Side-chain replacements in a minibinder against ADP-ribose pyrophosphatase YjhB

The starting design is an 89-residue, three-helix minibinder modelled against YjhB, a NUDIX-family ADP-ribose pyrophosphatase from Actinomycetes. All structures and binding effects here are computed, not measured.

Target sequence: MNGSGDGWVRCALGHRHWGLYGAAGLLVRHRDPDSGSEWVLLQHRADWSHHGGTWGVPGGARDSGETAREAALREGAEESDLDLDMLREADTFVDDHGGWSYTTVVLRSPAAPPVAVRGMESTELRWVRTDRLGELDLHPGFAGTWPRVRELGA

Starting design: GFEAFKRLARMFYRFTRAAADPVFDGENEGVDVDELERAFTKVHDQNEKVQEAADDEKLAEEEGPRLVAELRKLREEYKAAFFEAKARQ

Here is the predicted structure of the unmutated complex.
Amino acid sequence: MNGSGDGWVRCALGHRHWGLYGAAGLLVRHRDPDSGSEWVLLQHRADWSHHGGTWGVPGGARDSGETAREAALREGAEESDLDLDMLREADTFVDDHGGWSYTTVVLRSPAAPPVAVRGMESTELRWVRTDRLGELDLHPGFAGTWPRVRELGA
Amino acid sequence: GFEAFKRLARMFYRFTRAAADPVFDGENEGVDVDELERAFTKVHDQNEKVQEAADDEKLAEEEGPRLVAELRKLREEYKAAFFEAKARQ
């Protein structure tokens, strides 16, 4: 049986993170073929969570033996009713803290249908036009990652 | 019933595994990080009990309401501790 990745890790900078084997998040992008506008699927984090009330990507701790892609897809399926079968892999981005890392797995969707939340960790999933991200209170991790990820697979 | 309980358990599954990641960076000076870690861990451990009951119809019928009530209580305690710590920053 693969071990659960639930647990605390202290990174090289002395910060505490949840996830014995790191964490992964799922960033789904969509390009509207008619207008050319770019959209990302974001979740609104519950007010009581770390950085509650901010917008970020679905994600969580990796289990032992999971790749970052496997973890990101599992988290996406657990957080939402998003149809993962339509997604195409585009890229990955690793935010390495030394001894703990967060991997953003970037996938592309041919459509942007409404997506319903599963569970209690977020209050909404929303397609957000990328030129309007500045209008949202973004999770600091996503805010720092997006400029780097935006250029990947462009 | 059992199907309703399983649906409820799935809603709680995500607390410790979701992107609600309880990362405490160096800007937490003045925050009792050990207390937050303990409170979070209690929620995690109780949630595991709820998930176990989601795989056992008899256990869910006998203990499910009590397991969920305790989980809700622990989540409120964590939430209160988190907001107090955040207010000190």
């Amino acid at each position: 049986m693969n071990g659960s990745g639930d647990g605390w890790v202290r990174c090289a900078l002395g910060h505490r993170h949840w996830g014995l084997y790191g964490a992964a998040g799922l960033l789904v992008r969509h390009r509207d073929p008619d207008s050319g506008s770019e959209w990302v699927l974001l979740q609104h984090r519950a007010d009581w969570s770390h950085h509650g009330g901010t917008w970020g990507v679905p994600g969580g701790a990796r289990d032992s033996g999971e790749t970052a892609r496997e973890a990101a897809l599992r988290e996406g399926a657990e957080e939402s009713d998003l149809d993962l079968d339509m997604l195409r892999e585009a890229d990955t981005f690793v935010d390495d803290h030394g001894g703990w890392s967060y991997t953003t797995v970037v996938l592309r969707s041919p459509a942007a249908p409404p997506v319903a939340v599963r569970g209690m960790e977020s209050t909404e999933l929303r397609w957000v036009r990328t030129d309007r991200l500045g209008e949202l209170d973004l999770h600091p991790g996503f805010a720092g990652t997006w400029p780097r990820v935006r250029e990947l697979g462009a | 019933g059992f199907e309703a309980f399983k649906r409820l358990a799935r809603m709680f599954y995500r607390f410790t595994r979701a992107a609600a990641d309880p990362v405490f960076d160096g800007e937490n000076e003045g925050v009792d990080v050990d207390e937050l870690e303990r409170a979070f861990t209690k929620v995690h451990d109780q949630n595991e009990k709820v998930q176990e009951a989601a795989d056992d119809e008899k256990l869910a019928e006998e203990e499910g309401p009590r397991l969920v009530a305790e989980l809700r209580k622990l989540r409120e305690e964590y939430k209160a501790a988190f907001f107090e710590a955040k207010a000190r920053q």

Binder helix 1 supplies the most contacts, running from target M120 and E121 past an acidic patch to target W8, W18 and H15. Helix 2 also covers these two tryptophans and pairs acidic side chains with target R16, while helix 3 rests on the target loop around W48. Below, residues belong to the binder unless identified as the target's.

Trial 1. F24A, D25G and G26L alter helix 1, where F24 lies against target W8 and shares a backbone hydrogen bond with target R16, and D25 and G26 touch target H15. In silico, the variant's affinity improves over the starting design, making it the current lead. A24 only grazes target H51, and its two altered neighbours have no steady partner. The binder shifts, however, bringing V23 onto target W8 and A20 onto target Y102, so the gain may come from repositioning.

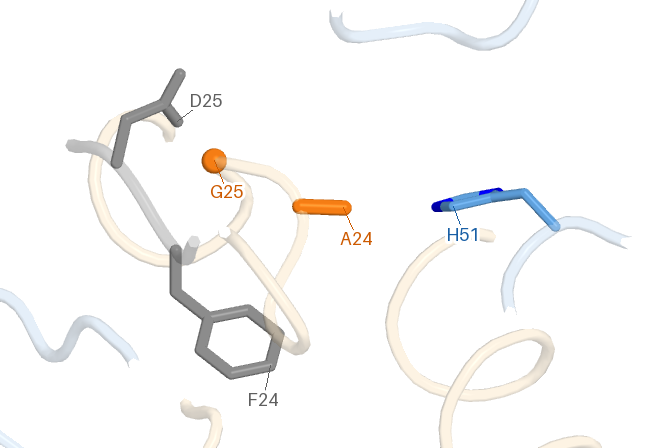
F24A and D25G near target H51, with the old binder laid onto the new pose, old side chains in gray, new ones in orange and target residues in blue. Here and below, any dashes link polar atoms that lie close in one sampled model; the text counts only contacts that most of the models share.

Trial 2. E37K reverses a helix 2 charge that forms a salt bridge with target R16 and sits against target W8. This binder is predicted to bind more weakly than the current lead. K37 places a positive charge beside target R16 and the pose moves, probably because attraction has become repulsion.

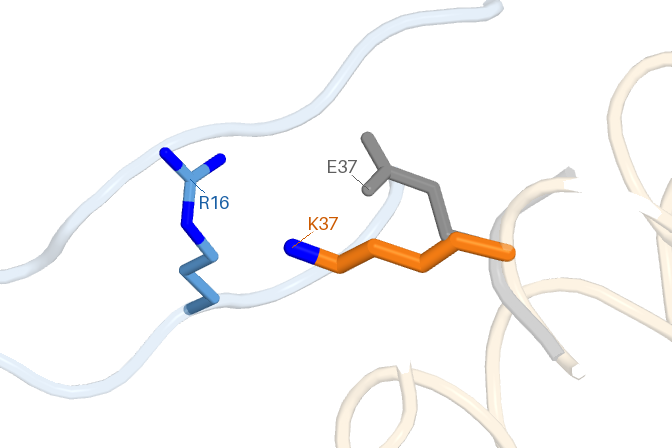
E37K beside target R16, with the old binder laid onto the new pose.

Trial 3. R10E, R17H and D34N come together. R10 has no steady contact, R17 forms salt bridges with target D6 and D63, and D34 forms one with target R16. The computed verdict is reduced binding. H17 and N34 manage only hydrogen bonds, to target D6 and R16 respectively, and E27 loses its own bridge to target R16. Lost charge pairing is a plausible cause.

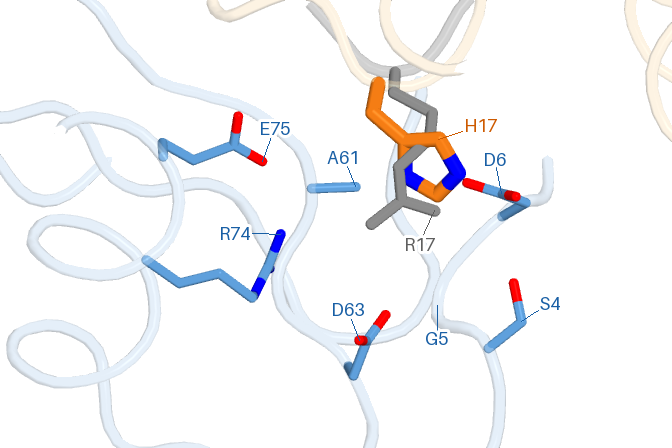
R17H among target D6, D63, R74 and E75.

Trial 4. R17M alone replaces the arginine that pairs with target D6 and D63 and lies near target R74. In silico, affinity declines sharply relative to the current lead. No reliable pose emerges, so new contacts cannot be assigned. Methionine is long and flexible but uncharged, suggesting that reach is not enough in this mostly acidic patch.

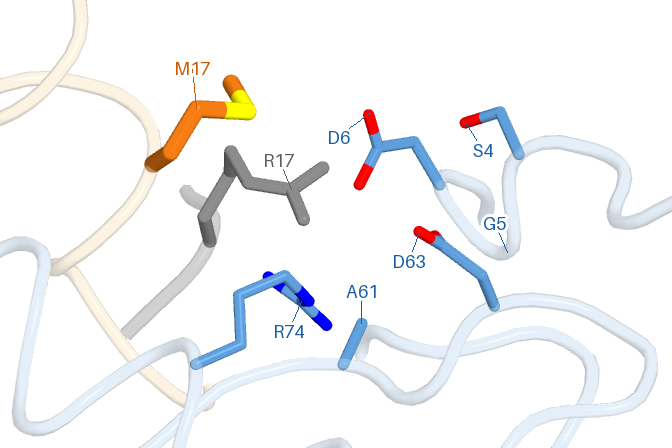
R17M with target D6, A61, D63 and R74.

Trial 5. R17Y puts an aromatic ring and hydroxyl in place of the same salt-bridging arginine. This binder is expected to bind far more weakly than the current lead. Its placement is again uncertain. Tyrosine can donate a hydrogen bond, but that apparently cannot stand in for a positive charge.

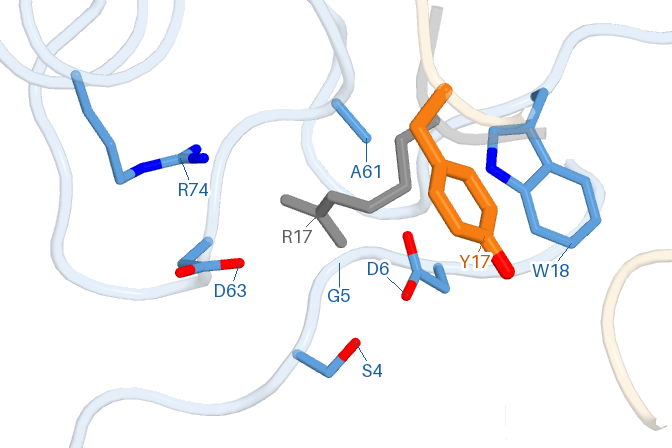
R17Y with target D6, W18, D63 and R74.

Trial 6. L8E, E27D and D34E change a leucine without steady target contact and two acids bridged to target R16; E27 also touches target H15. The modelled verdict is reduced binding. D27 keeps only a hydrogen bond to the backbone of target R16, E34 scarcely meets that residue, and E8 finds no partner. Both bridges vanish although both charges remain, so side-chain length probably matters.

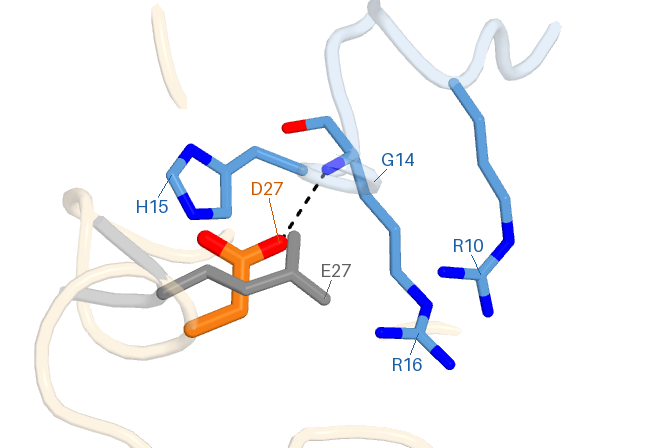
E27D near target R10, H15 and R16.

Trial 7. L8F accompanies R75W and K79Y in helix 3. L8 has no steady partner, R75 lies on target W48 and hydrogen-bonds to its backbone, and K79 brushes target D47. In silico, affinity falls below that of the current lead. Y79 takes over the backbone bond, but neither W75 nor F8 engages the target, and helix 1 loses contacts with target W18 and Y102. The added rings seem to offer little packing in return.

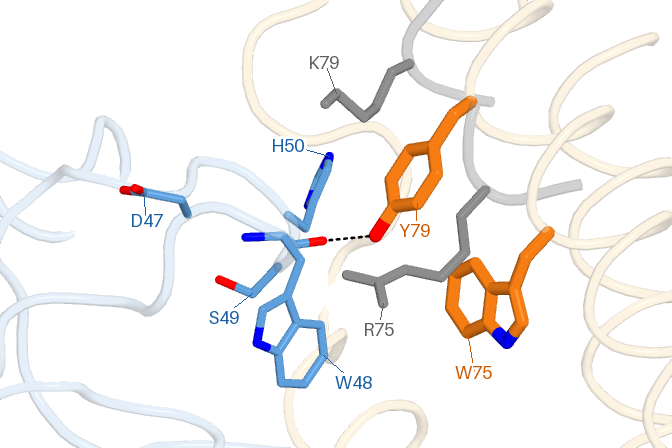
K79Y and R75W beside target D47, W48, S49 and H50.

Trial 8. R17K shortens the side chain bridging target D6 and D63 while keeping its charge. This binder is predicted to bind more strongly and becomes the current lead. K17 pairs instead with target E75 and E78, though target R74 is still close. The pose shifts, setting A18 on target W48, A20 on target W18 and P22 on target H50. Given the histidine, methionine and tyrosine results, positive charge appears important, with lysine perhaps allowing a better overall fit.

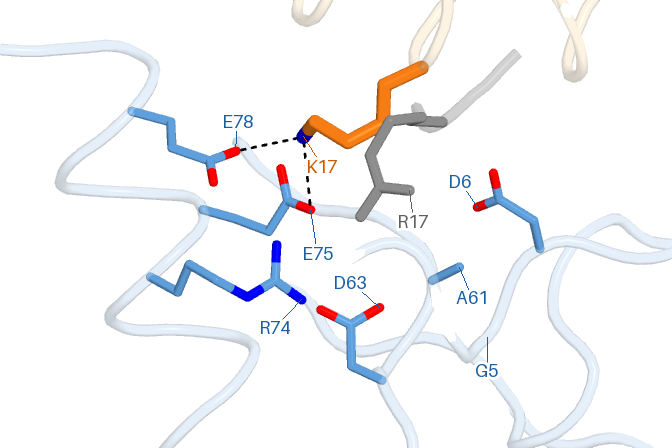
R17K among target D6, D63, R74, E75 and E78.

Trial 9. Y13I replaces a helix 1 tyrosine that only skims target M1, N2, R74 and E78. The computed verdict is greatly reduced binding. The variant has no dependable pose, and the light contacts of Y13 do not explain so large a loss. A side chain branched close to the backbone may fit this helical site less well than a flat ring.

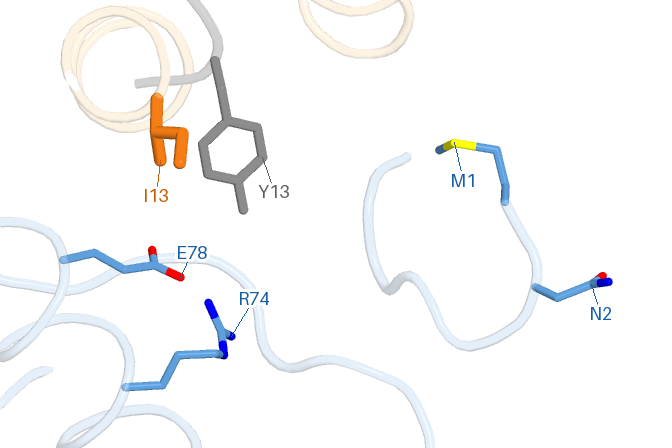
Y13I with target M1, N2, R74 and E78.

Trial 10. P22A replaces a helix 1 proline resting on target S49 and H50. In silico, affinity improves, and the variant becomes the current lead. A22 still meets target H50; elsewhere Y13 gains a hydrogen bond to target D6 and R14 settles against target E121, although K17 loses its bridge to target E78. Alanine restores the backbone hydrogen-bond donor that proline lacks, which may let the helix sit more favorably.

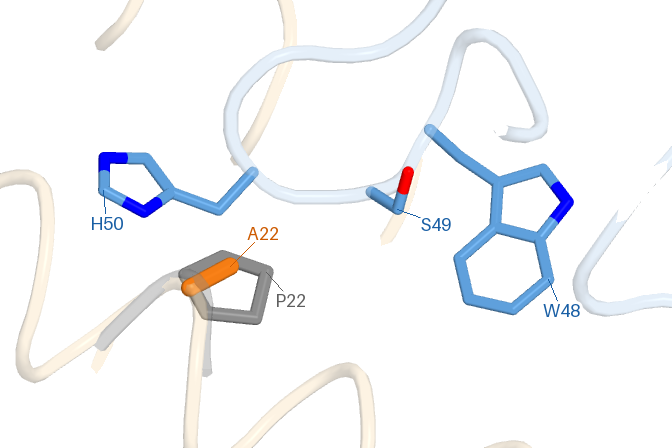
P22A beside target W48, S49 and H50.

Trial 11. A20M enlarges a helix 1 side chain tucked against target W8 and W18. This binder is predicted to bind far more weakly than the current lead. M20 touches both rings, but V23 and F40 lose target W8, and E27 loses a salt bridge to target R10. The extra bulk probably props neighbouring residues away from their partners.

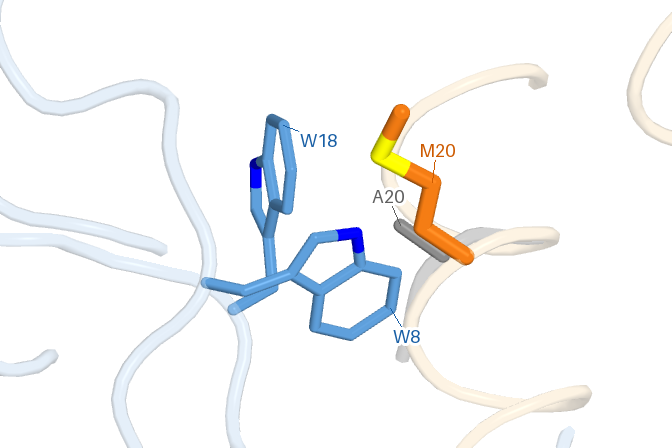
A20M against target W8 and W18.

Trial 12. H44Y replaces a helix 2 histidine in marginal contact with target M1 and W18. The modelled verdict is improved binding, and this variant becomes the current lead. Y44 lies against target D6 and W18 and hydrogen-bonds to the aspartate, while E48 gains contact with target N2. The longer, hydroxyl-tipped side chain appears to span a gap that histidine leaves open.

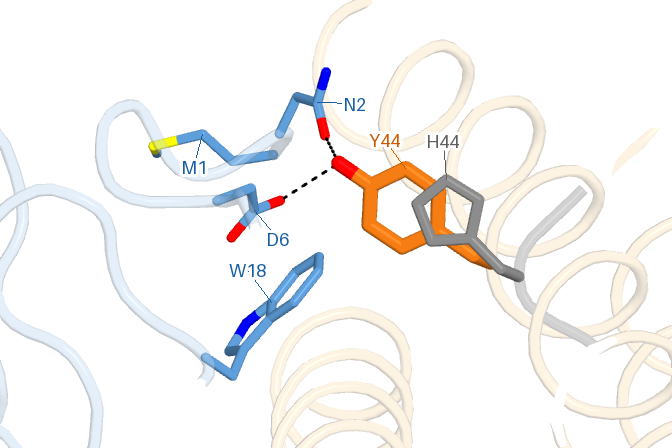
H44Y with target M1, N2, D6 and W18.

Trial 13. M11L, R14H and F83I are combined. M11 touches target M120, R14 bonds to the backbone of target E78 and bridges to target E121, and F83 covers target D47 and W48. In silico, affinity is on par with the current lead, which is retained. L11 meets target G119, H14 hydrogen-bonds to target E79 and E121, and I83 has no steady contact. The new interactions may offset those lost.

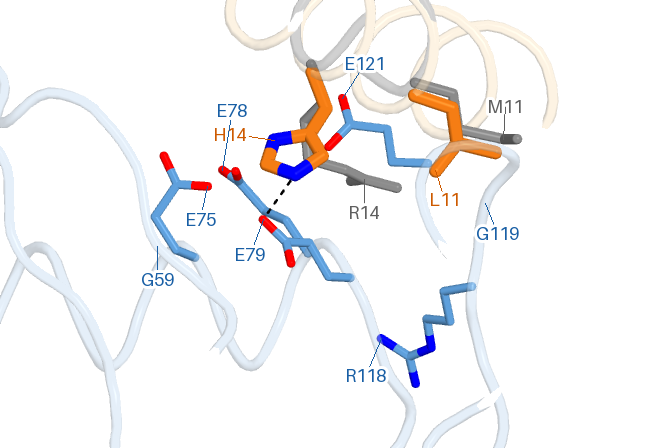
R14H and M11L near target E78, E79, G119 and E121.

Trial 14. A20G joins Q51L and D55E in helix 2. A20 sits on target W8 and W18, Q51 touches target M1, and D55 has no steady partner. This binder is expected to bind about as strongly as the current lead and is not carried forward. G20 loosens contact with the tryptophans, L51 meets target M1 and N2, and E55 grazes target M1. Position 20 seems to tolerate shrinking better than growth, though the other replacements could mask a cost.

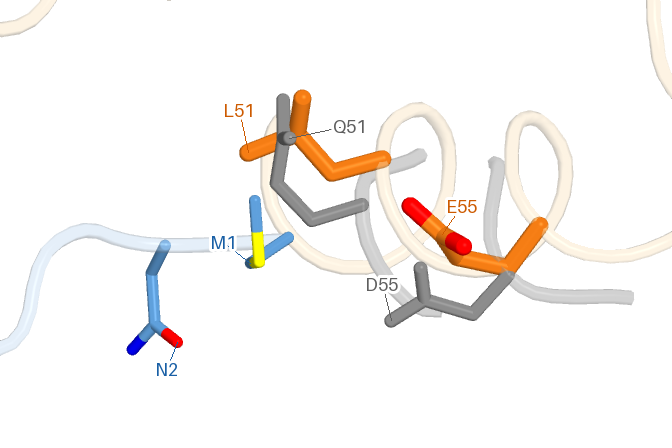
Q51L and D55E beside target M1 and N2.

Trial 15. M11E, E27D and E29D all fall in helix 1. M11 touches target M120, E27 bridges to target R10 and R16, and E29 hydrogen-bonds to target H50. The computed verdict is reduced binding. All three positions keep their partners, so local contacts explain little. Y13, however, loses its hold on target G3 and D6, which points to a possible indirect cost.

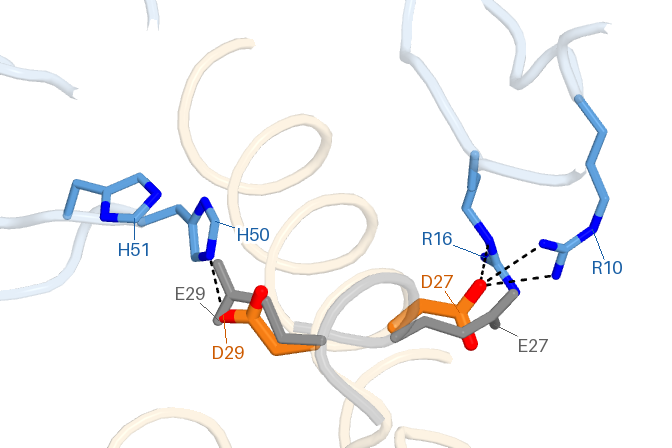
E27D and E29D with target R10, R16, H50 and H51.

Trial 16. M11L, Y13H and F83Y are combined. M11 rests on target M120, Y13 hydrogen-bonds to target G3 and D6, and F83 lies on target D47 and W48. In silico, affinity roughly matches the current lead, which stays in place. L11 and Y83 preserve the old contacts, while H13 moves to target N2. The contrast with isoleucine suggests that a ring at position 13 matters more than its particular hydrogen bonds.

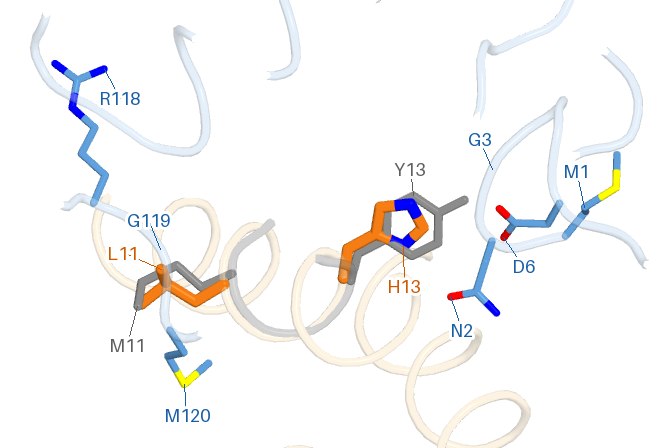
Y13H and M11L near target N2, G3, D6, G119 and M120.

Trial 17. M11Q exchanges the methionine on target M120 for a polar side chain of similar length. This binder is predicted to bind about as strongly as the current lead and is not adopted. Q11 hydrogen-bonds to the backbone of target R118, apparently an even trade for the nonpolar contact.

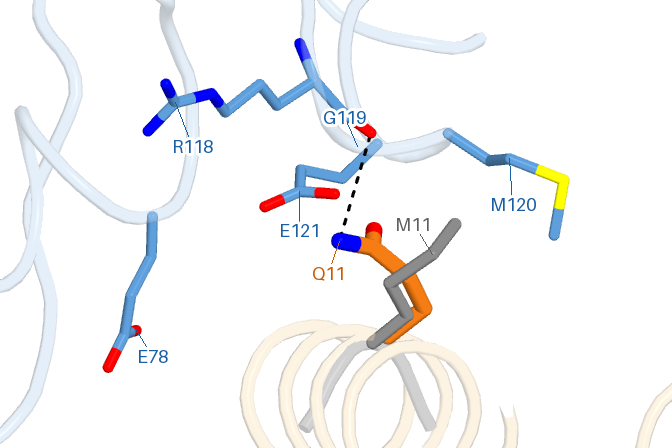
M11Q beside target R118, G119 and M120.

Trial 18. R14P, A20Q and R75K are made together. R14 engages target E78 and E121, A20 sits on target W8 and W18, and R75 just reaches target M120. The modelled verdict is greatly reduced binding. P14 only skims target E79 and S122, Q20 hydrogen-bonds to target W18 but leaves target W8, and Y13 loses target G3 and D6, although K75 bridges to target E121. A proline within the helix and bulk at position 20 are both plausible causes, which this trial cannot separate.

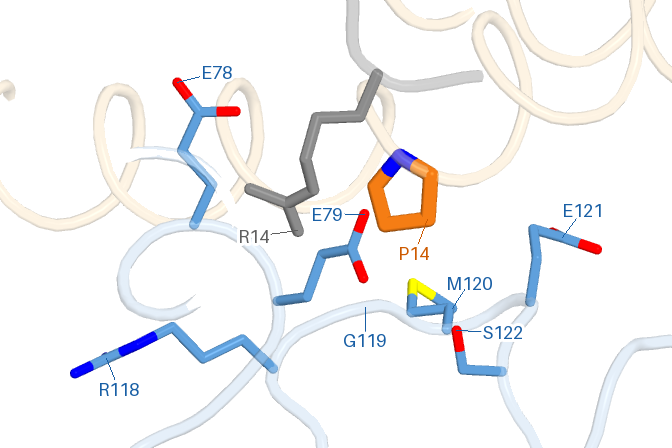
R14P with target E78, E79, E121 and S122.

The best design overall comes from trial 12 and carries R17K, P22A, F24A, D25G, G26L and H44Y. It is predicted to bind far better than the starting design, through a confidently modelled interface.

Final design: GFEAFKRLARMFYRFTKAAADAVAGLENEGVDVDELERAFTKVYDQNEKVQEAADDEKLAEEEGPRLVAELRKLREEYKAAFFEAKARQ

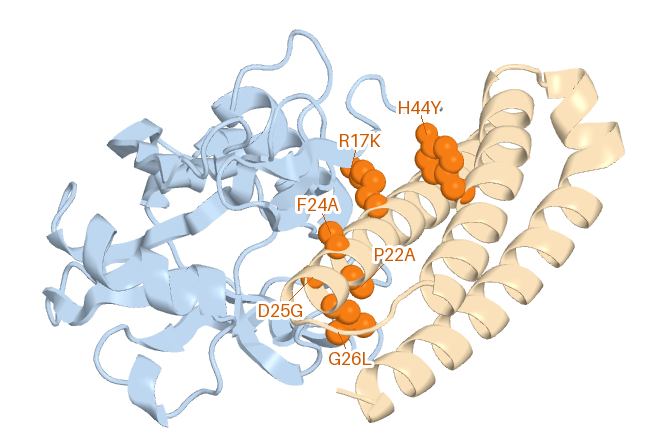
The final complex, with the target in pale blue, the binder in pale orange and side chains that differ from the start as orange spheres.

The predictions favor a binder that fits closely around target W8 and W18, with a small residue at position 20, nonpolar support from V23 and F40, and a tyrosine at 44 that also reaches target D6. Along helix 1 they favor a positive charge at 17, preferably lysine facing target E75, a ring at 13, and alanine over proline at 22. Alanine, glycine and leucine at 24 to 26 are supported only as a set.

Target R10 and R16 call for acidic partners, supplied by E27 and E37. The predictions also lean toward keeping glutamate at 27 and aspartate at 34, although neither is varied alone. F15, A18, K79, F82 and F83 surround target W48, with some freedom at 83, and position 11 accepts leucine or glutamine. The predictions disfavor a neutral residue at 17, isoleucine at 13, bulk at 20, a positive charge at 37 and, less certainly, proline at 14.